The target is the bacteriocin immunity protein from Companilactobacillus.

Target sequence: MKQADQERVLKAMRSLSEALNKYHGGTQTAQYVEETISELEKCESKAFVGGFEYYIVKAGMLRTSEGVKLNDIEYKRWHELASMKDLGNDLFFGLGL

Starting antibody Fv, each chain numbered sequentially: VH: QVQLQESGPGLVKPSETLSLTCTVSGFPVSGGYWHWVRQAPGKGLEWLGVITQDLITLYNTPFTSRLTISVDTSKNQFSLKLSSVTAADTAVYYCARVNDLAFDHWGQGTLVTVSS VL: EIVLTQSPDFQSVTPKEKVTITCRASQSVSKDLHWYQQKPDQSPKLLIKHANQLQSGIPSRFSGSGSGTDFTLTINSLEAEDAATYYCQQFKAGPLTFGQGTKLEIK

Structure prediction before any mutation:
């Protein structure tokens, strides 16, 4: 994953975090997204990809466990972010395949 | 009550594909996080991978080229295919559900032996 | 990859004794650490989640403690049925990993 693609992912994560804190502040889901941004900002290229791949899976598990229902703003940002997992990694297909 | 049960052949020849199915009862497979874990005889537990309710997969690094996990919602099942097996793939295979970030339900396990 | 190292590998114990099993993580897992029991020829069973939360249906003689890198499973007054192998497992980062296991036998 190129450094420019990493910055796109981080920008999308910050956008999602803003929406989650506004509409679902105090949830473990919102907290995990914030913590993951901080962790990924410290990562070199290879560690960034692995960390982002795991984030997509764990964030979904937390959302399901907490019963968080995304509104339209959150849903768009969540979906856009999840679609970025294939930006330089053939191991992940986009959400459509 | 959520129940998981593994099924599939107990004997697989080297270089062939190991194929297992986990049948889920009491919970829709479309709503869960479904994992495969294996245990070689006399050894510890090894996580293989997960499939999410959004059909996103994540595989443990040694298996990324050989492992496929998939879901069949019409049968309420999820499956494992592990290609190009060797004797090192001989193990008891467990399907499991993650809830609240822990493996809260496990199948009974099925032994798969890789032998000529 | 986060490596979990359990201690001891094996322990022979007398009923009614207090038993302590440790799990050390190669890097912080916060409280994303779970404990499982596996009896011979059975699947693993969740005992404790999130370091210290006793799973429903598990006897109160089991408890867990710790955060970060050092965790402990305690069996307070061992029962004969507790003879099993115990595994810690982390959910902090992928890949998901288990400790190597601690086998308890009854003297």
């Amino acid at each position: 994953m190129k450094q420019a693609d990493q910055e796109r992912v981080l920008k999308a994560m910050r956008s999602l975090s803003e929406a989650l804190n506004k509409y679902h502040g105090g949830t473990q889901t919102a907290q995990y997204v914030e913590e993951t941004i901080s962790e990924l900002e410290k990562c070199e290229s290879k560690a960034f990809v692995g960390g982002f791949e795991y984030y997509i899976v764990k964030a979904g598990m937390l959302r399901t466990s907490e019963g968080v229902k995304l509104n339209d703003i959150e849903y768009k940002r969540w979906h856009e972010l999840a679609s970025m997992k294939d930006l330089g990694n053939d191991l992940f297909f986009g959400l459509g395949l | 009550q959520v129940q998981l049960q593994e099924s599939g052949p107990g004997l697989v020849k080297p270089s062939e594909t190991l194929s297992l199915t986990c049948t889920v009862s009491g919970f829709p497979v479309s709503g869960g996080y479904w994992h495969w874990v294996r245990q070689a005889p006399g050894k510890g537990l090894e996580w293989l991978g997960v499939i999410t309710q959004d059909l996103i997969t994540l595989y443990n690094t040694p298996f990324t080229s050989r492992l496929t996990i998939s879901v069949d919602t019409s049968k309420n099942q999820f499956s494992l295919k592990l290609s190009s097996v060797t004797a090192a793939d001989t193990a008891v295979y467990y399907c499991a559900r993650v809830n609240d970030l822990a493996f809260d339900h496990w199948g009974q396990g099925t032994l798969v032996t890789v032998s000529s | 990859e986060i490596v979990l190292t359990q201690s001891p590998d094996f322990q022979s114990v007398t009923p009614k004794e207090k038993v302590t099993i440790t799990c050390r993580a190669s890097q912080s897992v916060s409280k994303d650490l779970h404990w499982y029991q596996q009896k011979p020829d059975q699947s693993p069973k969740l005992l404790i989640k999130h370091a210290n939360q006793l799973q429903s249906g598990i006897p109160s003689r089991f408890s867990g403690s710790g955060s970060g890198t050092d965790f402990t499973l305690t069996i307070n007054s061992l029962e004969a049925e507790d003879a099993a192998t115990y595994y810690c497992q982390q959910f902090k980062a992928g890949p998901l990993t288990f400790g190597q296991g601690t086998k308890l036998e009854i003297k």

All structures and binding effects described here are computed predictions, not measurements.

What happens on changing VH Tyr33 to Asp, when the tyrosine lies against target Gly60, Met61 and Thr64 and hydrogen-bonds to Thr64 and the Gly60 backbone?

Prediction: The modelled interaction gets stronger, and the substitution is carried forward. Asp gives up target Gly60 but keeps the other contacts. Meanwhile, VH Asp54 gains a salt bridge to target Arg63, VH Ile56 meets target Ile56, and VH Val98 reaches target Met61. A smaller side chain may let the surrounding loops settle closer.

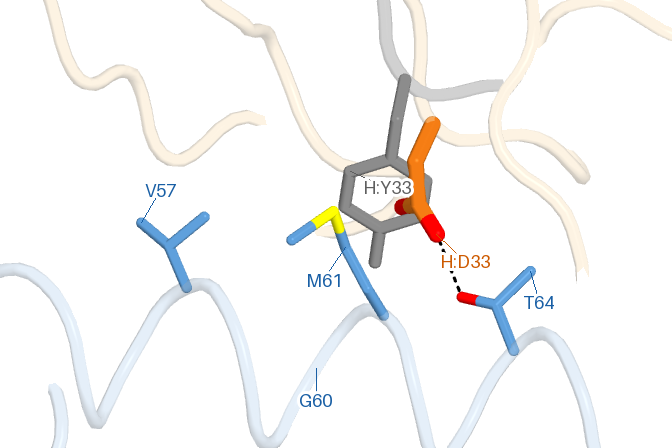
VH Tyr33 (gray) to Asp (orange), with target Val57, Gly60, Met61 and Thr64 in blue. Throughout, dashed lines are the polar contacts of just the one model drawn; a bond that most other predictions lack is treated as absent in the text.

VH Asp100 hydrogen-bonds through its backbone to target Ser65, and VL Lys92 forms a salt bridge with target Glu39. What follows from VH Asp100 to Gln with VL Lys92 to Asn?

Prediction: Predicted affinity holds about level, so neither is kept. The backbone bond survives, while VL Asn92 loses the bridge and only grazes target Tyr54 and Lys58. That bridge may contribute little.

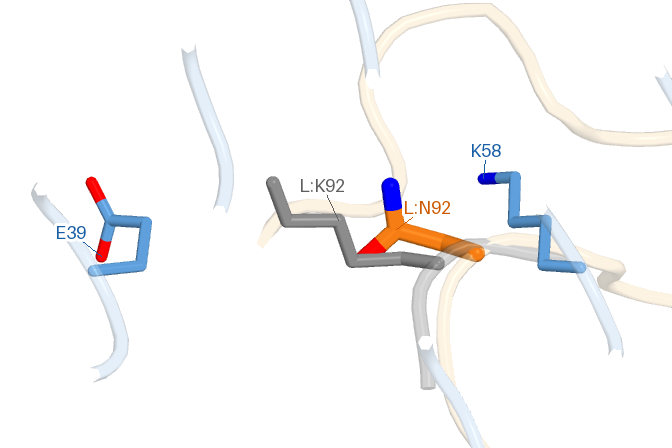
VL Lys92 to Asn, with target Glu39 and Lys58.

How does the design respond to VH Asp33 to Ile, against target Met61 and Thr64, plus VH Leu58 to Met, against target Tyr54 and Val57?

Prediction: The pair is predicted to diminish binding and is dropped. Ile keeps target Met61 but loses Thr64, while VH Met58 adds target Glu53. Removing a polar partner for the threonine could be the cost, though neither substitution is tested alone.

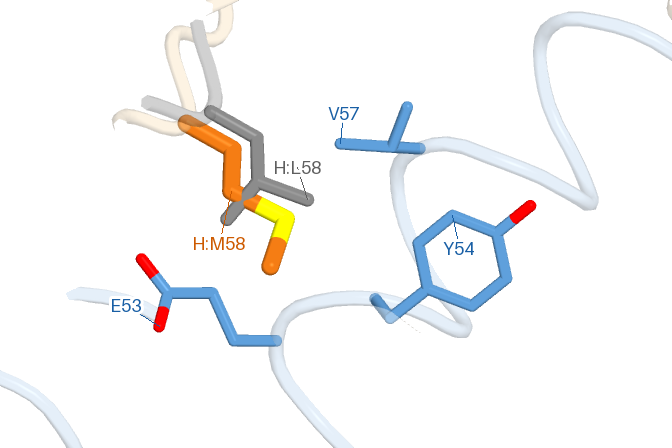
VH Leu58 to Met, with target Glu53, Tyr54 and Val57.

What does VL Lys92 to Ile do, replacing the salt-bridge partner of target Glu39?

Prediction: Modelled binding is essentially unchanged, and Lys stays. Ile only brushes target Tyr54 and Lys58, and VH Ile56 parts from target Ile56. The bridge again looks dispensable, perhaps because water competes for both charges.

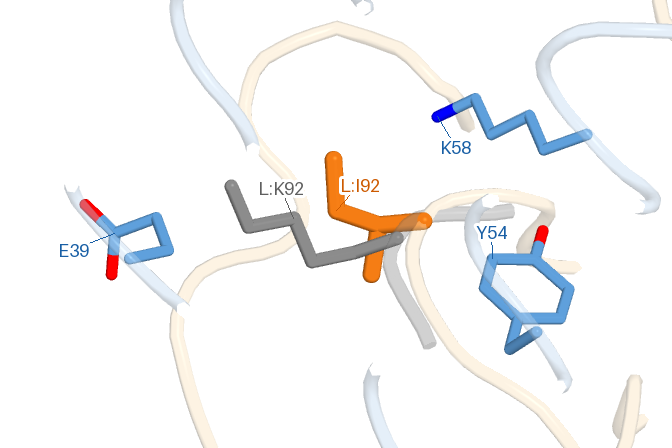
VL Lys92 to Ile, with target Glu39, Tyr54 and Lys58.

VH Thr57 scarcely reaches target Lys85. What comes of VH Thr57 to Arg?

Prediction: Predicted affinity stays about the same, and Thr remains. Arg hydrogen-bonds to target Lys85 through its backbone, so the longer side chain itself seems to add little.

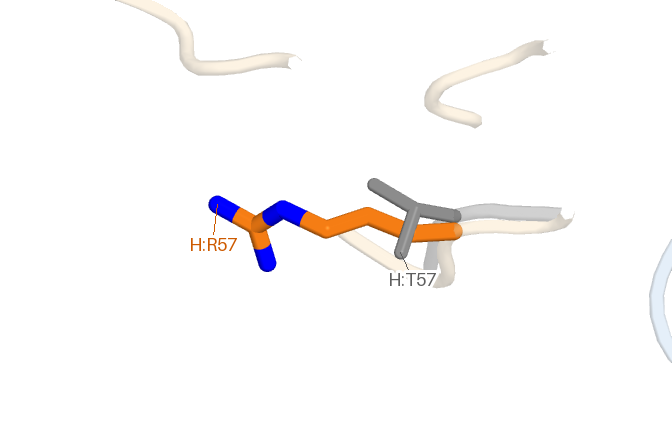
VH Thr57 to Arg, with no target residue near enough to draw.

VH Leu101 nestles against target Lys58, Met61 and Leu62, and VL Leu96 against target Tyr54. How do VH Leu101 to Asp and VL Leu96 to Met fare?

Prediction: This round is predicted to destabilize the complex and is discarded. VH Asp101 trades the packing for a salt bridge to target Lys58, while VL Asp32 loses its own bridge to that lysine. VL Met96 makes no lasting contact. The design seems to surrender hydrophobic contact merely to swap charge partners.

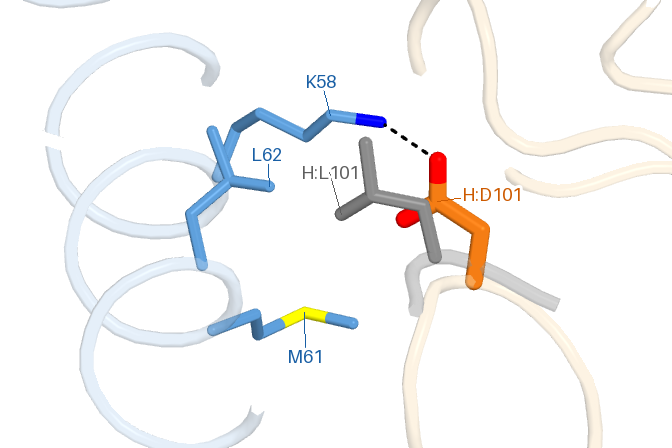
VH Leu101 to Asp, with target Lys58, Met61 and Leu62.

What about VH Asp33 to Ser, where Asp touches target Met61 and hydrogen-bonds to target Thr64?

Prediction: The modelled interaction is about as strong as before, and Asp is retained. Ser keeps only target Met61, and VH Asn99 gains a hydrogen bond to target Ser65. This suggests that being small and polar matters more here than charge or the threonine bond.

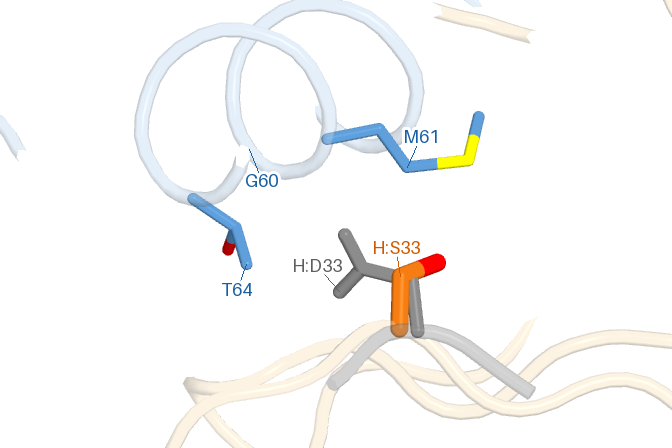
VH Asp33 to Ser, with target Gly60, Met61 and Thr64.

VH Thr52 rests on target Val57, and VL Leu96 on target Tyr54. What is the effect of VH Thr52 to Ala with VL Leu96 to Phe?

Prediction: Predicted affinity falls, and both are set aside. Ala has no steady contact, Phe adds target Met61, and VL Phe91 loses its backbone hydrogen bond to target Tyr54. Either lost packing or crowding by the new ring could be responsible.

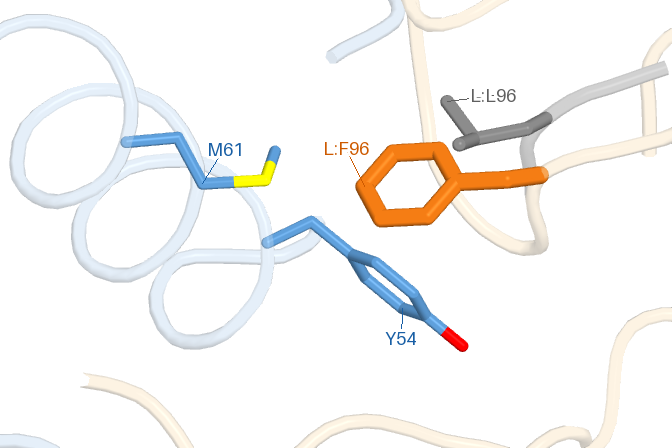
VL Leu96 to Phe, with target Tyr54 and Met61.

What if VH Asp33 to Tyr, beside target Met61 and Thr64, accompanies VH Ile56 to Val, beside target Ile56 and Lys85?

Prediction: The modelled interaction gets weaker, so the best design so far stands. Tyr regains target Gly60, but Val loses target Ile56. The VH Asp54 bridge to target Arg63 and the VH Asp100 bond to target Ser65 also disappear. This largely reverses the first round, consistent with the ring holding neighbouring loops away.

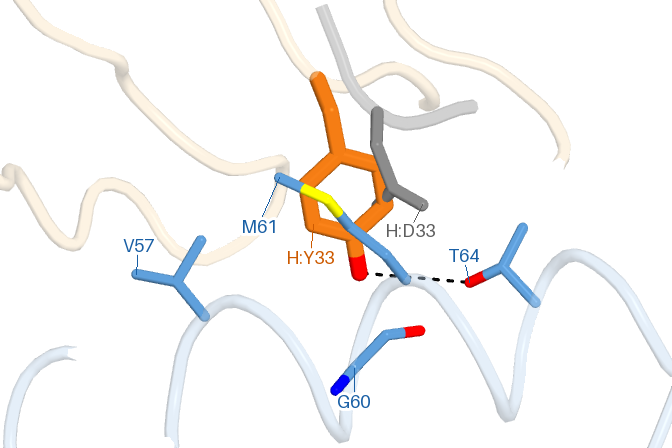
VH Asp33 to Tyr, with target Val57, Gly60, Met61 and Thr64.

VH Asn99 skims target Ser65, while VL Phe91 touches target Met61 and hydrogen-bonds through its backbone to target Tyr54 and Lys58. What do VH Asn99 to Asp and VL Phe91 to His bring?

Prediction: Together they are predicted to boost binding, and both are kept. His preserves the backbone bonds and exchanges the methionine contact for a side-chain hydrogen bond to target Lys58. VH Asp99 remains peripheral, and VH Asp100 loses its bond to target Ser65. The new lysine bond may explain the gain, but the two effects cannot be separated.

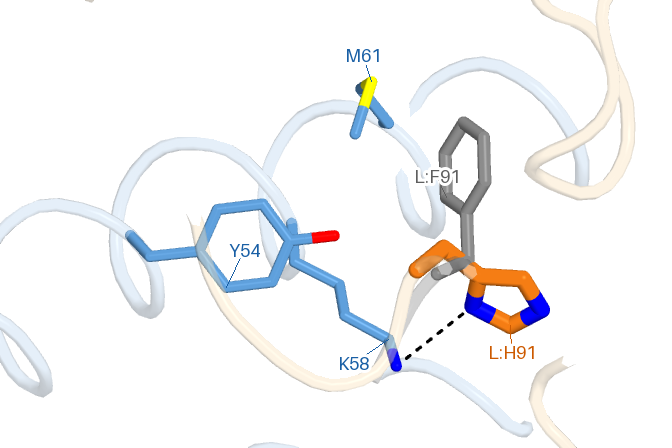
VL Phe91 to His, with target Tyr54, Lys58 and Met61.

What results from VH Asp100 to Ser, at the fringe of target Ser65, and VH Leu101 to Tyr, against target Lys58, Met61 and Leu62?

Prediction: Predicted affinity falls sharply, and neither is adopted. Yet Ser hydrogen-bonds to target Ser65, and Tyr keeps the packing while bonding to the target Lys58 backbone. These contacts do not explain the loss, though the ring may fit poorly in leucine's space.

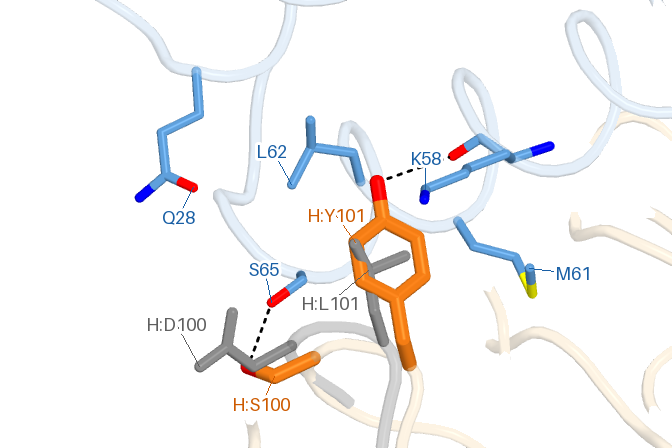
VH Leu101 to Tyr and VH Asp100 to Ser, with target Gln28, Lys58, Met61, Leu62 and Ser65.

VH Asp33 contacts target Met61 and Thr64, and VL His91 bonds to target Tyr54 and Lys58. Where do VH Asp33 to Phe and VL His91 to Arg lead?

Prediction: They are predicted to destabilize the complex greatly and are dropped. No reliable bound arrangement emerges, so the new contacts are unknown. Renewed bulk at VH position 33 or a positive charge near target Lys58 might be to blame.

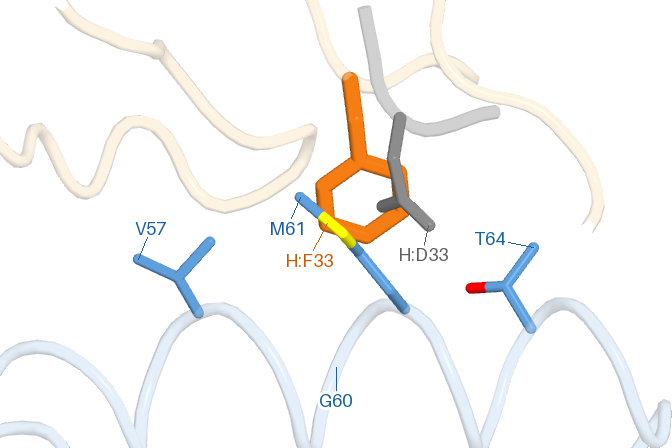
VH Asp33 to Phe, with target Val57, Gly60, Met61 and Thr64.

VH Asp100 lightly touches target Ser65, as VL Gly94 does target Tyr54. How does VH Asp100 to Thr with VL Gly94 to Asp turn out?

Prediction: The combination is predicted to diminish binding and is left behind. Thr stays marginal, VL Asp94 presses on target Tyr54, and VL His91 loses its side-chain bond to target Lys58. Replacing a flexible glycine may distort that VL loop.

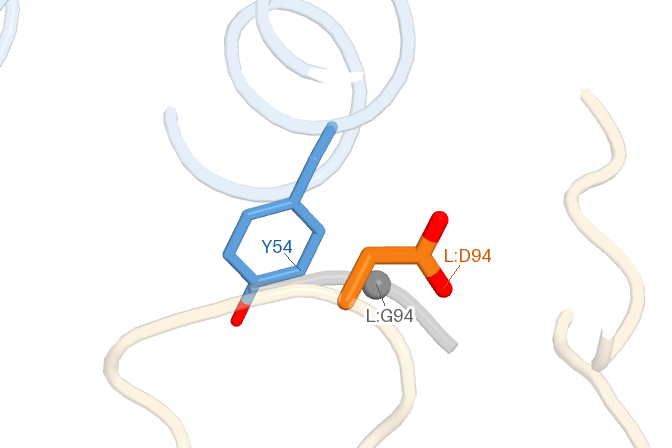
VL Gly94 to Asp, with target Tyr54.

What changes with VH Gln53 to Glu, where Gln hydrogen-bonds to target Thr64?

Prediction: Computed affinity hardly moves, and Gln stays. Glu instead forms a salt bridge with target Arg63, apparently an even trade of polar contacts.

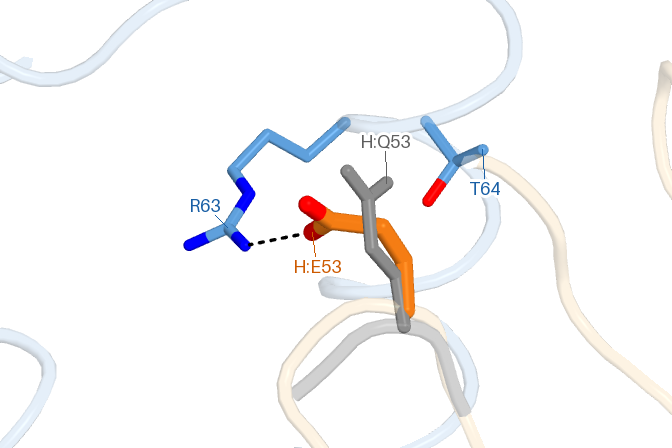
VH Gln53 to Glu, with target Arg63 and Thr64.

VH Val98 leans on target Met61, and VL Asp32 pairs with target Lys58. What happens with VH Val98 to Tyr and VL Asp32 to Trp?

Prediction: The modelled interaction gets much weaker, and both are discarded. Tyr still meets target Met61, but Trp cannot form the salt bridge, and VH Leu101 loses target Lys58. The missing charge, the added bulk or both probably disrupt the fit around that lysine.

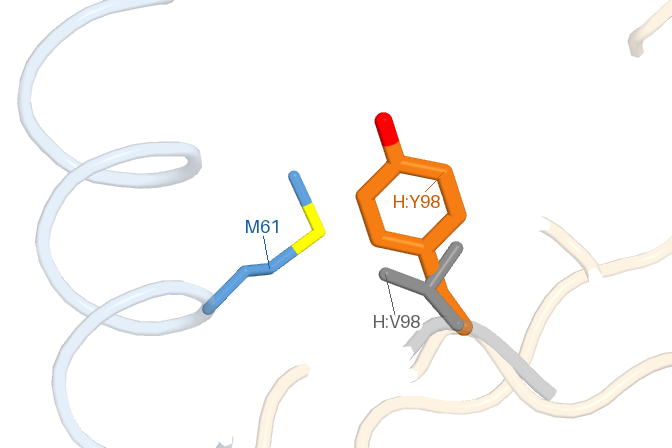
VH Val98 to Tyr, with target Met61.

How does VH Leu101 to Arg play out, where leucine sits against target Lys58, Met61 and Leu62?

Prediction: This substitution alone is predicted to diminish binding severely, so Leu remains. The antibody can no longer be placed with confidence. A long, positive side chain likely suits neither the hydrophobic patch nor the adjacent lysine.

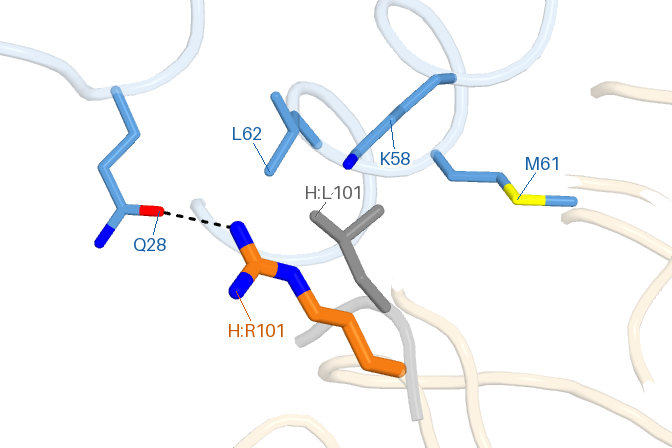
VH Leu101 to Arg, with target Gln28, Lys58, Met61 and Leu62.

In the best design so far, VH Ile56 contacts target Ile56, Ala82 and Lys85, and VL Ala93 grazes target Tyr54. What follows from VH Ile56 to Asn with VL Ala93 to Ser?

Prediction: Predicted affinity rises, and both are kept. Asn retains only target Ile56, and Ser remains marginal, but VH Val50 now meets target Val57 and VH Leu58 reaches target Glu53. The VH loop may seat more snugly, although neither substitution can be credited alone.

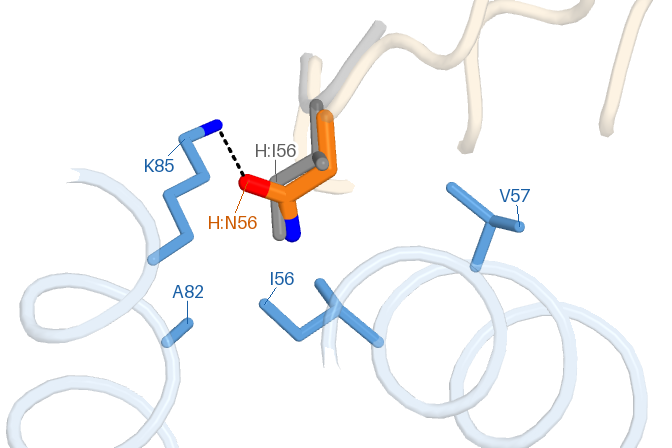
VH Ile56 to Asn, with target Ile56, Val57, Ala82 and Lys85.

The best design overall is predicted to bind far more strongly than the start. It combines VH Tyr33 to Asp, VH Ile56 to Asn, VH Asn99 to Asp, VL Phe91 to His and VL Ala93 to Ser.

Final sequence: VH: QVQLQESGPGLVKPSETLSLTCTVSGFPVSGGDWHWVRQAPGKGLEWLGVITQDLNTLYNTPFTSRLTISVDTSKNQFSLKLSSVTAADTAVYYCARVDDLAFDHWGQGTLVTVSS VL: EIVLTQSPDFQSVTPKEKVTITCRASQSVSKDLHWYQQKPDQSPKLLIKHANQLQSGIPSRFSGSGSGTDFTLTINSLEAEDAATYYCQQHKSGPLTFGQGTKLEIK

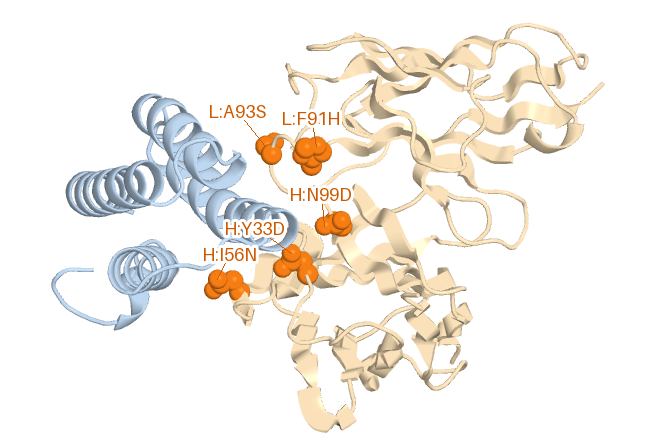
The final complex, with the target pale blue, the binder pale orange and the side chains that differ from the start as orange spheres.

What does this target want from a binder?

The predictions favor moderately sized side chains on its helical hydrophobic surface: VH Leu101 and Val98 around target Met61, VH Val50, Thr52 and Leu58 around target Val57, and VL Leu96 on target Tyr54. They favor polar partners alongside, with VL Asp32 and His91 holding target Lys58, VH Asp54 pairing with target Arg63, and a small polar residue, Asp or Ser, at VH position 33. VL position 92 and VH positions 53 and 57 tolerate the substitutions tried.

They disfavor charged or aromatic replacements for VH Leu101, bulky or hydrophobic residues at VH position 33, and disturbing the partners of target Lys58, though much of that evidence comes from paired substitutions. An added hydrogen bond or salt bridge does not by itself ensure higher predicted affinity.